# Antibiotic Biosynthesis Monooxygenase and a Nanobody: Questions on the Interface

The target is an antibiotic biosynthesis monooxygenase from a bacterium.

Target sequence: MNPTDIHVIIRYRAQPGQAETALRELAALVTVVRREERDCTGIIIVQRDEDPCDFTLLETWTSREAYAGPHLQTPHIQAFKARAGGFMAGAPEITYWREGCRV

Starting nanobody, the first reference, numbered sequentially along the chain: QVQLQESGGGLVQAGGSLRLSCAASGHPFSNYDMGWFRQAPGKEREFVGAINYDGSTISYADSVKDRFTISRDNAKNTVYLEMNNLKPEDTAVYYCAAVFAFGPLELEQKNYNYWGQGTQVTVSS

This is the structural model for those sequences.
Amino acid sequence: MNPTDIHVIIRYRAQPGQAETALRELAALVTVVRREERDCTGIIIVQRDEDPCDFTLLETWTSREAYAGPHLQTPHIQAFKARAGGFMAGAPEITYWREGCRV
Amino acid sequence: QVQLQESGGGLVQAGGSLRLSCAASGHPFSNYDMGWFRQAPGKEREFVGAINYDGSTISYADSVKDRFTISRDNAKNTVYLEMNNLKPEDTAVYYCAAVFAFGPLELEQKNYNYWGQGTQVTVSS
């Protein structure tokens, strides 16, 4: 992982009873992202230990522009958007971060 | 499934005003960015404007900018199109549309997944 990569943190909440569906759909999406988008350098999906409906995607990208521009226009993101309203409980929160320190 | 129902269309004289409403049901309304589109007879459906899930970002087609206002009331599951200074060329069937809120507002009809039945607006000269 390049220290100049941008970290993108995406937070979703799944609708009640939809955590397994949301994980399956997110896992399928990020698999396509890692296969097809060279500017994405890593993705980890985590769920809150005490509430599996709370999701955080920890992503690294070569630039903020690669995530916020071409990535969001891909067919796989558009396909995800067509399904997401059925299992998600709101718009995701998307924030951008720079690495401060690594040990 | 999201169901969308437009209302408020009708006949109005040029220079007049009209307010359209679109009631949504099925999925949580705050999941969705909302768009307004219109289709005049014999023409392709065209973008009018869009508003994001919390109302903080709004986009308009150049032809309606400064005359039309989009707003939403998430407590009422409703999006509005307030149309002022109407012109005969605004005559069309007006559609509301919805897409899951992720990324920039969508400006193209192919990117909206749920559609209302439409409401007719007729502007007489």

The structures and binding effects described here are all computed predictions; none has been measured.

## CDR2 at A91, CDR3 at A82

Q: The first design carries one substitution, Y53->W in CDR2. In the reference, Y53 rests against the target's A91. How does a larger aromatic ring fare there?

A: It is expected to be a stronger binder, so W53 joins the reference. W53 still covers A91, and H27 in CDR1 now also touches the target's G86. The broader nonpolar surface of tryptophan probably suits this small alanine.

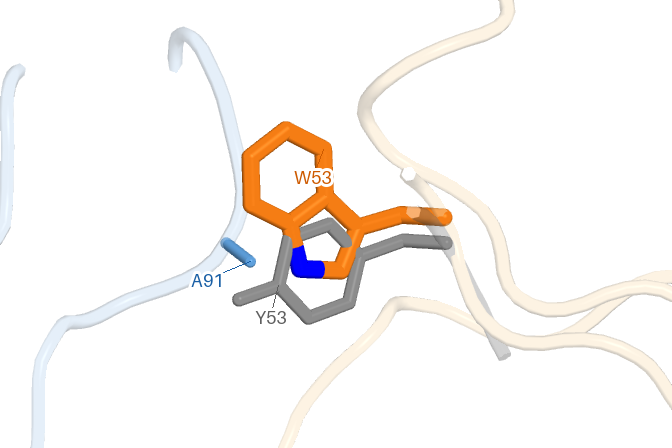
Close-up of Y53->W beside the target's A91, with the old side chain gray, the new one orange and the target's residues blue. In every panel, a dashed line is a polar contact in that particular model; the text goes by what most predictions agree on, which may be fewer bonds.

Q: Late in CDR3, N113 lies against the target's A82. What happens with N113->D, which swaps a neutral amide for a negative charge?

A: The substitution is predicted to be deleterious, and N113 stays. D113 touches the same A82, so the contacts alone do not explain the drop.

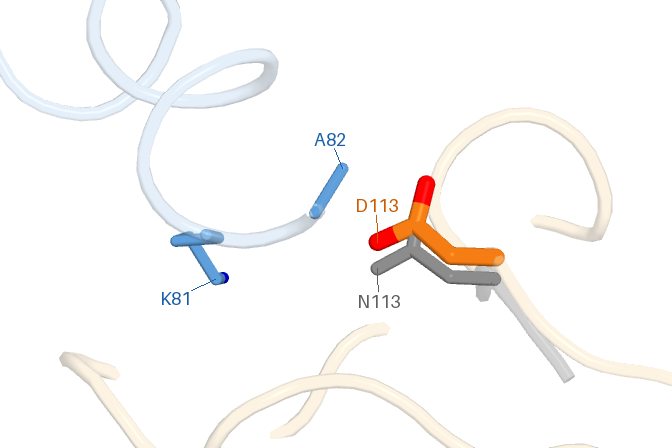
Close-up of N113->D with the target's K81 and A82.

Q: The next design combines T57->S + G103->P + N113->H. T57 has no lasting contact with the target, G103 only grazes L72 and I94, and N113 sits on A82. What is the combined effect?

A: The model calls it neutral, and the reference is unchanged. H113 hydrogen-bonds to the target's Q78 and touches K81 and A82, while P103 reaches P92. Meanwhile F102 loses its contact with I77 and its backbone hydrogen bond to K81. Gains and losses may roughly cancel.

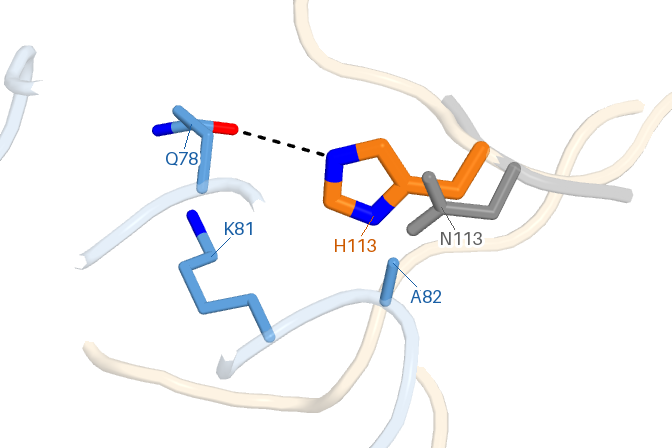
Close-up of N113->H with the target's Q78, K81 and A82.

## The CDR3 loop around K81

Q: F102 sits among the target's L72, I77, K81, P92 and I94, and its backbone hydrogen-bonds to K81. What does F102->N do?

A: This design is less likely to bind, by the model, and F102 is kept. N102 gains a hydrogen bond to Y12 but otherwise touches only K81. A small polar side chain is probably a poor substitute for an aromatic ring in a largely nonpolar pocket.

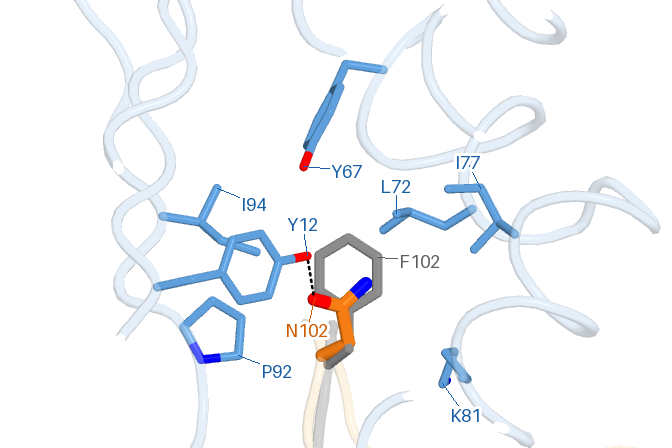
Close-up of F102->N with the target's Y12, Y67, L72, I77, K81, P92 and I94.

Q: Three CDR3 substitutions come together: V99->N + A101->L + P104->E. V99 brushes K81, A101 rests on A91, and P104 brushes L72. Can the loop take all three?

A: The design is expected to be a much weaker binder, and none of the three is kept. The model finds no trustworthy placement for it, so there are no new contacts to read. One possible cause is the charge of E104 near the nonpolar L72, but the trial cannot separate the three.

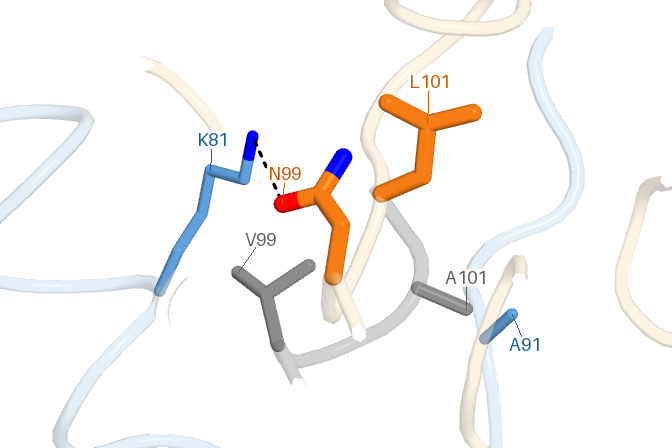
Close-up of A101->L and V99->N with the target's K81 and A91.

Q: Now W53->R + E106->F + N111->D. W53 covers A91, E106 forms a salt bridge with the target's K81, and N111 lightly touches Q73 and Q78. What follows?

A: The combination is predicted to be strongly deleterious, and the reference stands. Again no reliable pose emerges. Losing the negative charge of E106 opposite the positive K81 may contribute, though the blame cannot be assigned to one position.

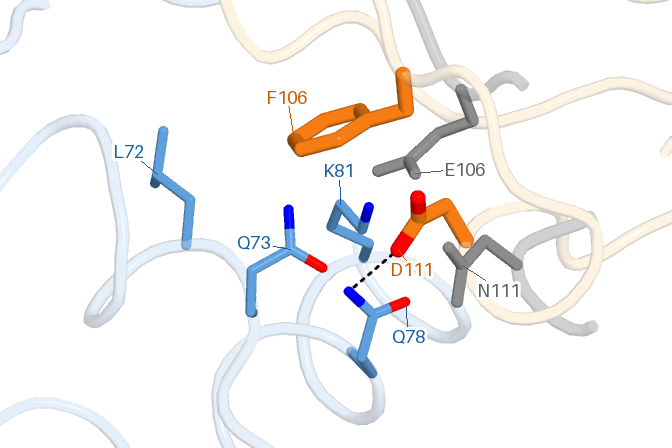
Close-up of E106->F and N111->D with the target's L72, Q73, Q78 and K81.

## CDR1 along G85 to G90, with CDR3 alongside

Q: In CDR1, the side chain of N31 hydrogen-bonds to the backbone of the target's G85, M88 and G90. What does N31->H change?

A: By the model, this single substitution makes binding much less likely, so N31 remains. H31 bonds instead to the backbone of A89 and touches A89 and G90. N111 gains a hydrogen bond to Q73 and contact with Q78, but H27 loses G86, and F100 loses Y12 and P92. The bulkier ring probably cannot replace the compact amide.

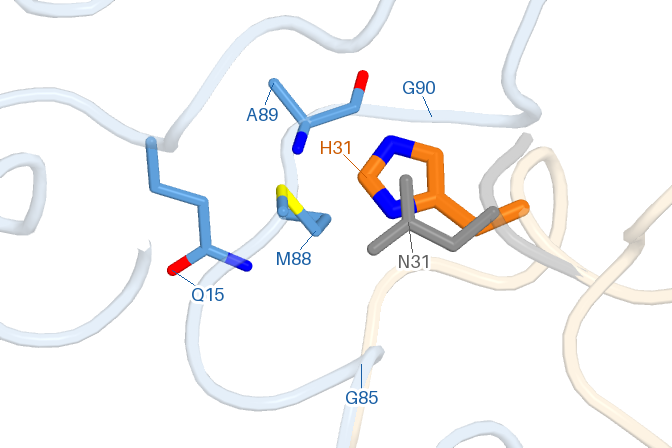
Close-up of N31->H with the target's Q15, G85, M88, A89 and G90.

Q: The next design has H27->L + N31->L + F102->H. H27 touches G85 and G86, N31 holds its three backbone bonds, and F102 fills the pocket around L72 and I94. How does it compare?

A: It is expected to be a far weaker binder, and the reference does not change. The model offers no dependable pose. Leucine cannot make the side-chain hydrogen bonds of N31, a likely part of the loss, but the substitutions are not tested apart.

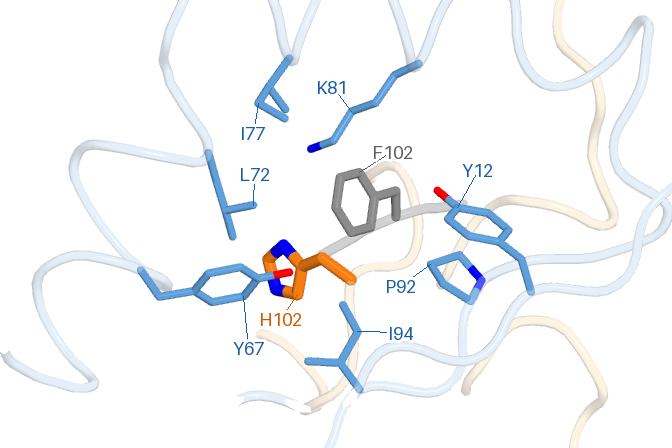
Close-up of F102->H with the target's Y12, Y67, L72, I77, K81, P92 and I94.

Q: What of P28->T + F102->W + E106->F? P28 brushes the target's Q15 and G85, F102 occupies its pocket, and E106 pairs with K81.

A: The prediction is a severe loss of binding, and all three are dropped. Yet W102 touches more of the target than F102 did, adding Y12, L29 and F80 and a hydrogen bond to Y67, and F106 lies on L72 and Q73. Elsewhere, N31 trades its bonds to G85 and M88 for one to A89. Losing the charge pair with K81 may outweigh the extra contact, though this remains unisolated.

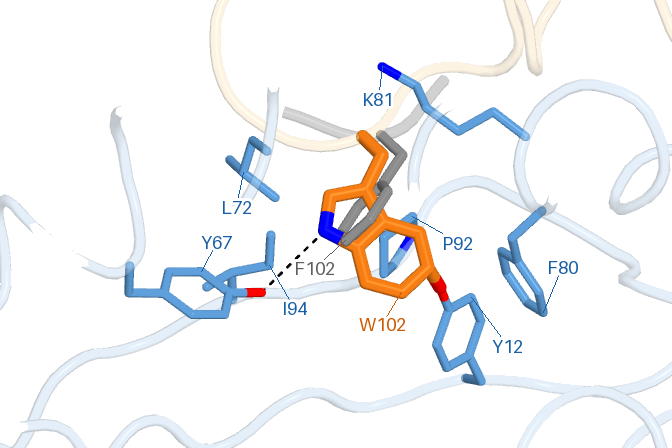
Close-up of F102->W with the target's Y12, Y67, L72, F80, K81, P92 and I94.

Q: Consider S30->F + F100->I + F102->H. S30 grazes G90 and A91; F100 spans Y12, K81, A84, G85, M88 and P92; F102 sits in its pocket. Do these replacements serve?

A: This design is much less likely to bind, by the model, and the reference is retained. No pose is credible enough to describe. Replacing F100 with a nonaromatic side chain may cost useful surface, but the three changes cannot be told apart.

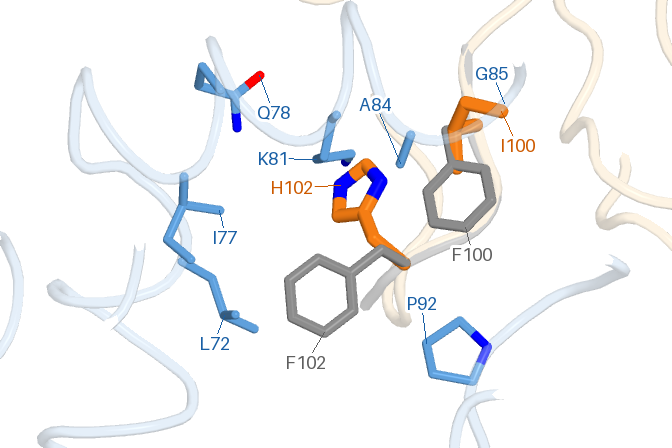
Close-up of F100->I and F102->H, laid onto the earlier design's pose, with the target's L72, I77, Q78, K81, A84, G85 and P92.

## Both ends of the interface: positions 27, 100, 113 and 114

Q: H27->N + F100->Y + N113->H spans CDR1 and CDR3. H27 touches G85 and G86, F100 covers the broad patch from Y12 to P92, and N113 meets A82. What is the verdict?

A: The trio is predicted to be beneficial, and all three substitutions enter the reference. Y100 keeps the contacts of F100 and adds a hydrogen bond to the backbone of G90. H113 bonds to Q78 and touches Q78, K81 and A82, while N27 keeps only G85. Y114 also gains a bond to the backbone of A82, although F102 loses its backbone bond to K81. The added polar bonds are a plausible reason, with credit shared.

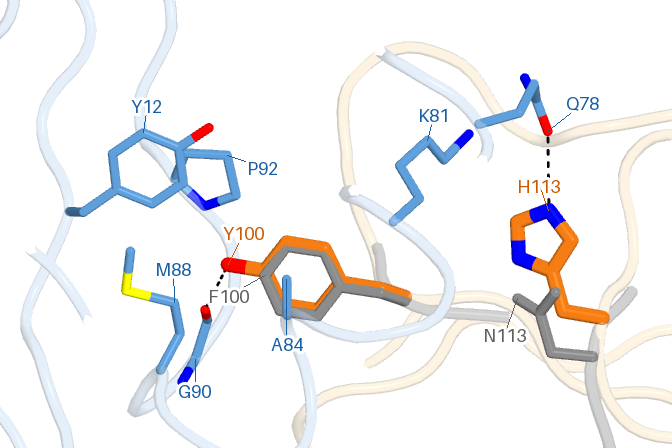
Close-up of F100->Y and N113->H with the target's Y12, Q78, K81, A84, M88, G90 and P92.

Q: The side chain of Y114 now hydrogen-bonds to the backbone of A82. Does Y114->M, which removes the hydroxyl, matter?

A: Hardly: it is predicted to be neutral, and Y114 stays. M114 merely skims A82, V99 picks up contact with K81, Y100 loses G85, and H113 loses some contact with Q78. The tyrosine's bond probably adds little on balance.

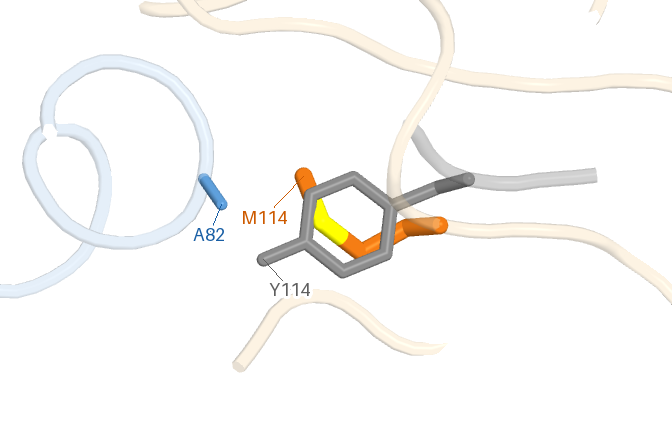
Close-up of Y114->M with the target's A82.

Q: N31 still bonds to the backbone of G85, M88 and G90, and now touches G85 too. Glutamine has the same amide on a longer side chain. What does N31->Q do?

A: It is expected to be a much weaker binder, and N31 is kept. Q31 retains the bonds to G85 and M88 but only touches G90. N27 gains a bond to the backbone of G85, and F102 recovers its backbone bond to K81, while Y100 loses G85. The extra length probably fits this site poorly.

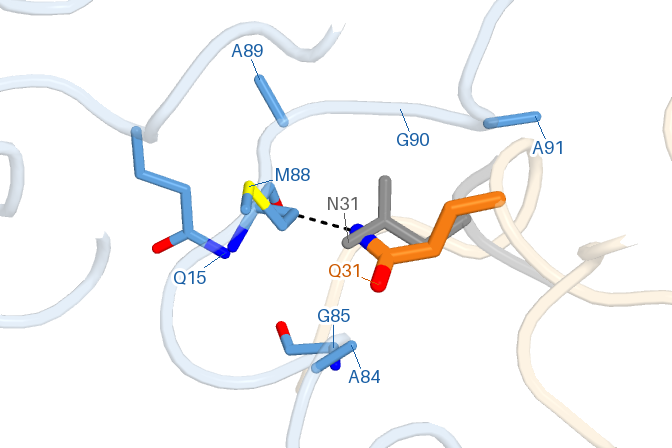
Close-up of N31->Q with the target's Q15, A84, G85, M88, A89, G90 and A91.

## CDR3 from P92 to Q73, and its aromatic residues

Q: V99->T + G103->P + E108->D changes three CDR3 residues. V99 brushes K81, G103 brushes I94, and E108 has no stable contact. Is there an effect?

A: Yes, this design is more likely to bind, by the model, and all three substitutions are carried forward. P103 now rests on P92 and I94; T99 still only brushes K81, and D108 touches nothing steadily. The nonpolar proline may suit its nonpolar neighbors, but its share of the gain is not isolated.

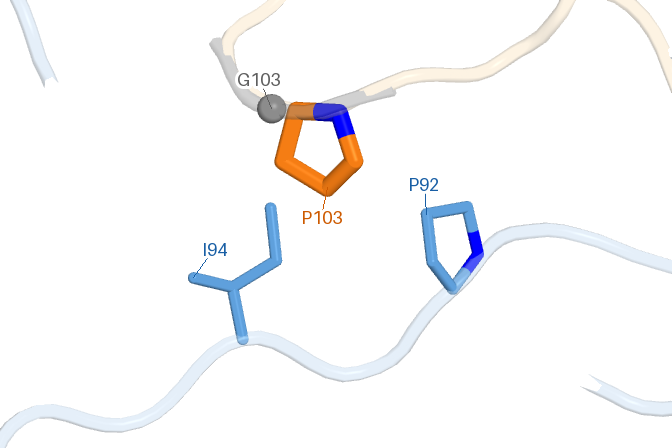
Close-up of G103->P with the target's P92 and I94.

Q: Next comes T99->A + N111->S + H113->R. T99 skims K81, N111 bonds to Q73 and touches Q78, and H113 bonds to Q78, including its backbone, while touching K81 and A82. What is the result?

A: The set is predicted to be highly deleterious, and the reference holds. A99 and S111 have no steady contact, and R113 touches only A82. The lost polar bonds to Q73 and Q78 are a likely factor, shared among the changes.

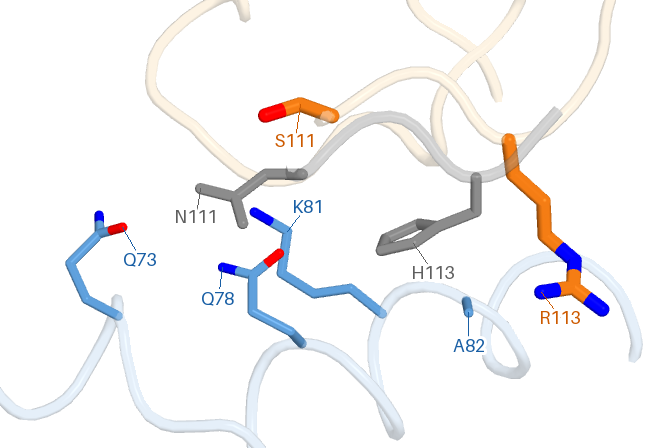
Close-up of H113->R and N111->S with the target's Q73, Q78, K81 and A82.

Q: Three tyrosines change in Y32->V + Y100->K + Y114->R. Y32 touches G85, Y100 covers its broad patch and bonds to G90, and Y114 bonds to A82. How does the design fare?

A: Binding is expected to be far weaker, and the tyrosines stay. The model gives no pose worth interpreting. K100 would bring a positive charge near K81, which may repel it, though the other two changes could also matter.

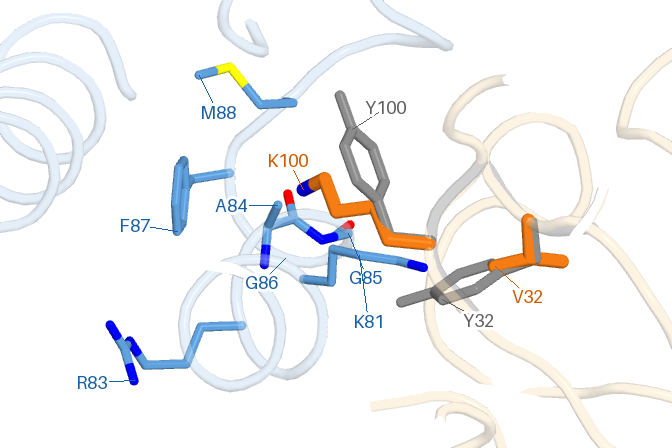
Close-up of Y100->K and Y32->V, laid onto the earlier design's pose, with the target's K81, R83, A84, G85, G86, F87 and M88.

Q: Finally, N27->H + Y100->W + F102->W. N27 touches G85, Y100 covers its patch and bonds to G90, and F102 meets L72, K81, P92 and I94. Do larger rings help?

A: The model predicts a much weaker binder, and the reference is unchanged. H27 regains G86, W100 adds F80 and keeps the G90 bond, and W102 adds I77 and F80. These contacts do not explain the loss; crowding by the larger rings is only a possibility.

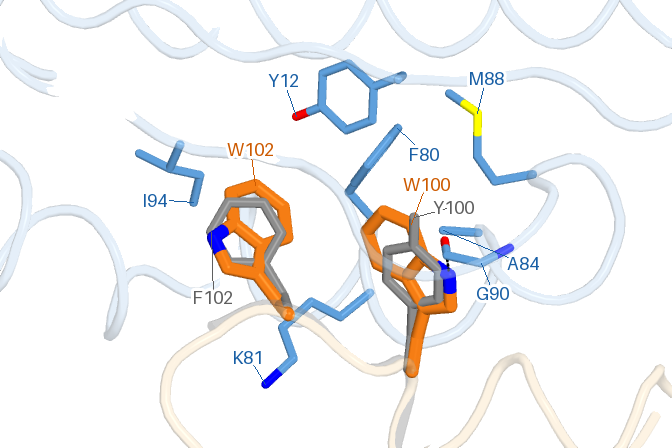
Close-up of Y100->W and F102->W with the target's Y12, F80, K81, A84, M88, G90 and I94.

## What this target wants from a binder

The best design is the reference with W53, N27, Y100, H113, T99, P103 and D108, and it is predicted to bind far better than the starting nanobody.

Final nanobody sequence: QVQLQESGGGLVQAGGSLRLSCAASGNPFSNYDMGWFRQAPGKEREFVGAINWDGSTISYADSVKDRFTISRDNAKNTVYLEMNNLKPEDTAVYYCAATYAFPPLELDQKNYHYWGQGTQVTVSS

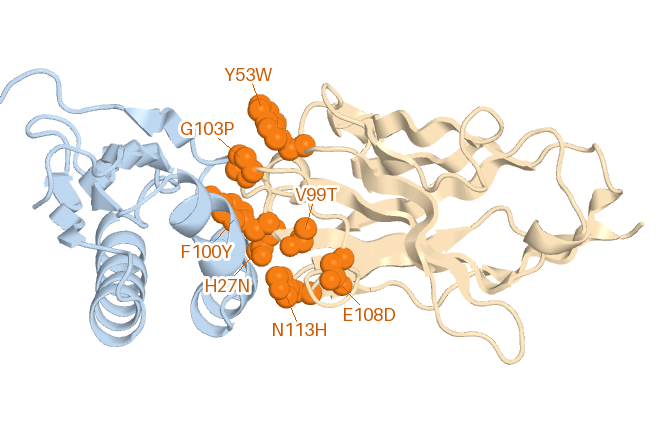
The whole final complex, with the target pale blue, the binder pale orange and the side chains that differ from the start shown as orange spheres.

The predictions favor a compact amide at N31, facing the backbone of G85, M88 and G90; histidine and glutamine each fail there alone. They favor tryptophan at 53 against A91.

In CDR3, position 102 favors phenylalanine in its largely nonpolar pocket. Asparagine is worse alone, while histidine and tryptophan appear only in failed combinations. Position 100 favors an aromatic side chain, with tyrosine arriving in a successful group; isoleucine, lysine and tryptophan fail only in company.

An acid at E106 seems worth keeping opposite K81, although its loss is never tested alone. Histidine at 113 suits the Q78 and A82 edge, but its support comes from combinations; aspartate is worse alone. N111 and P103 look useful on similarly shared evidence, whereas Y114 tolerates methionine.

Avoid lengthening or enlarging N31, putting a small polar residue at F102, or judging a design by added contact alone: larger rings can touch more of the target and still be predicted to bind worse.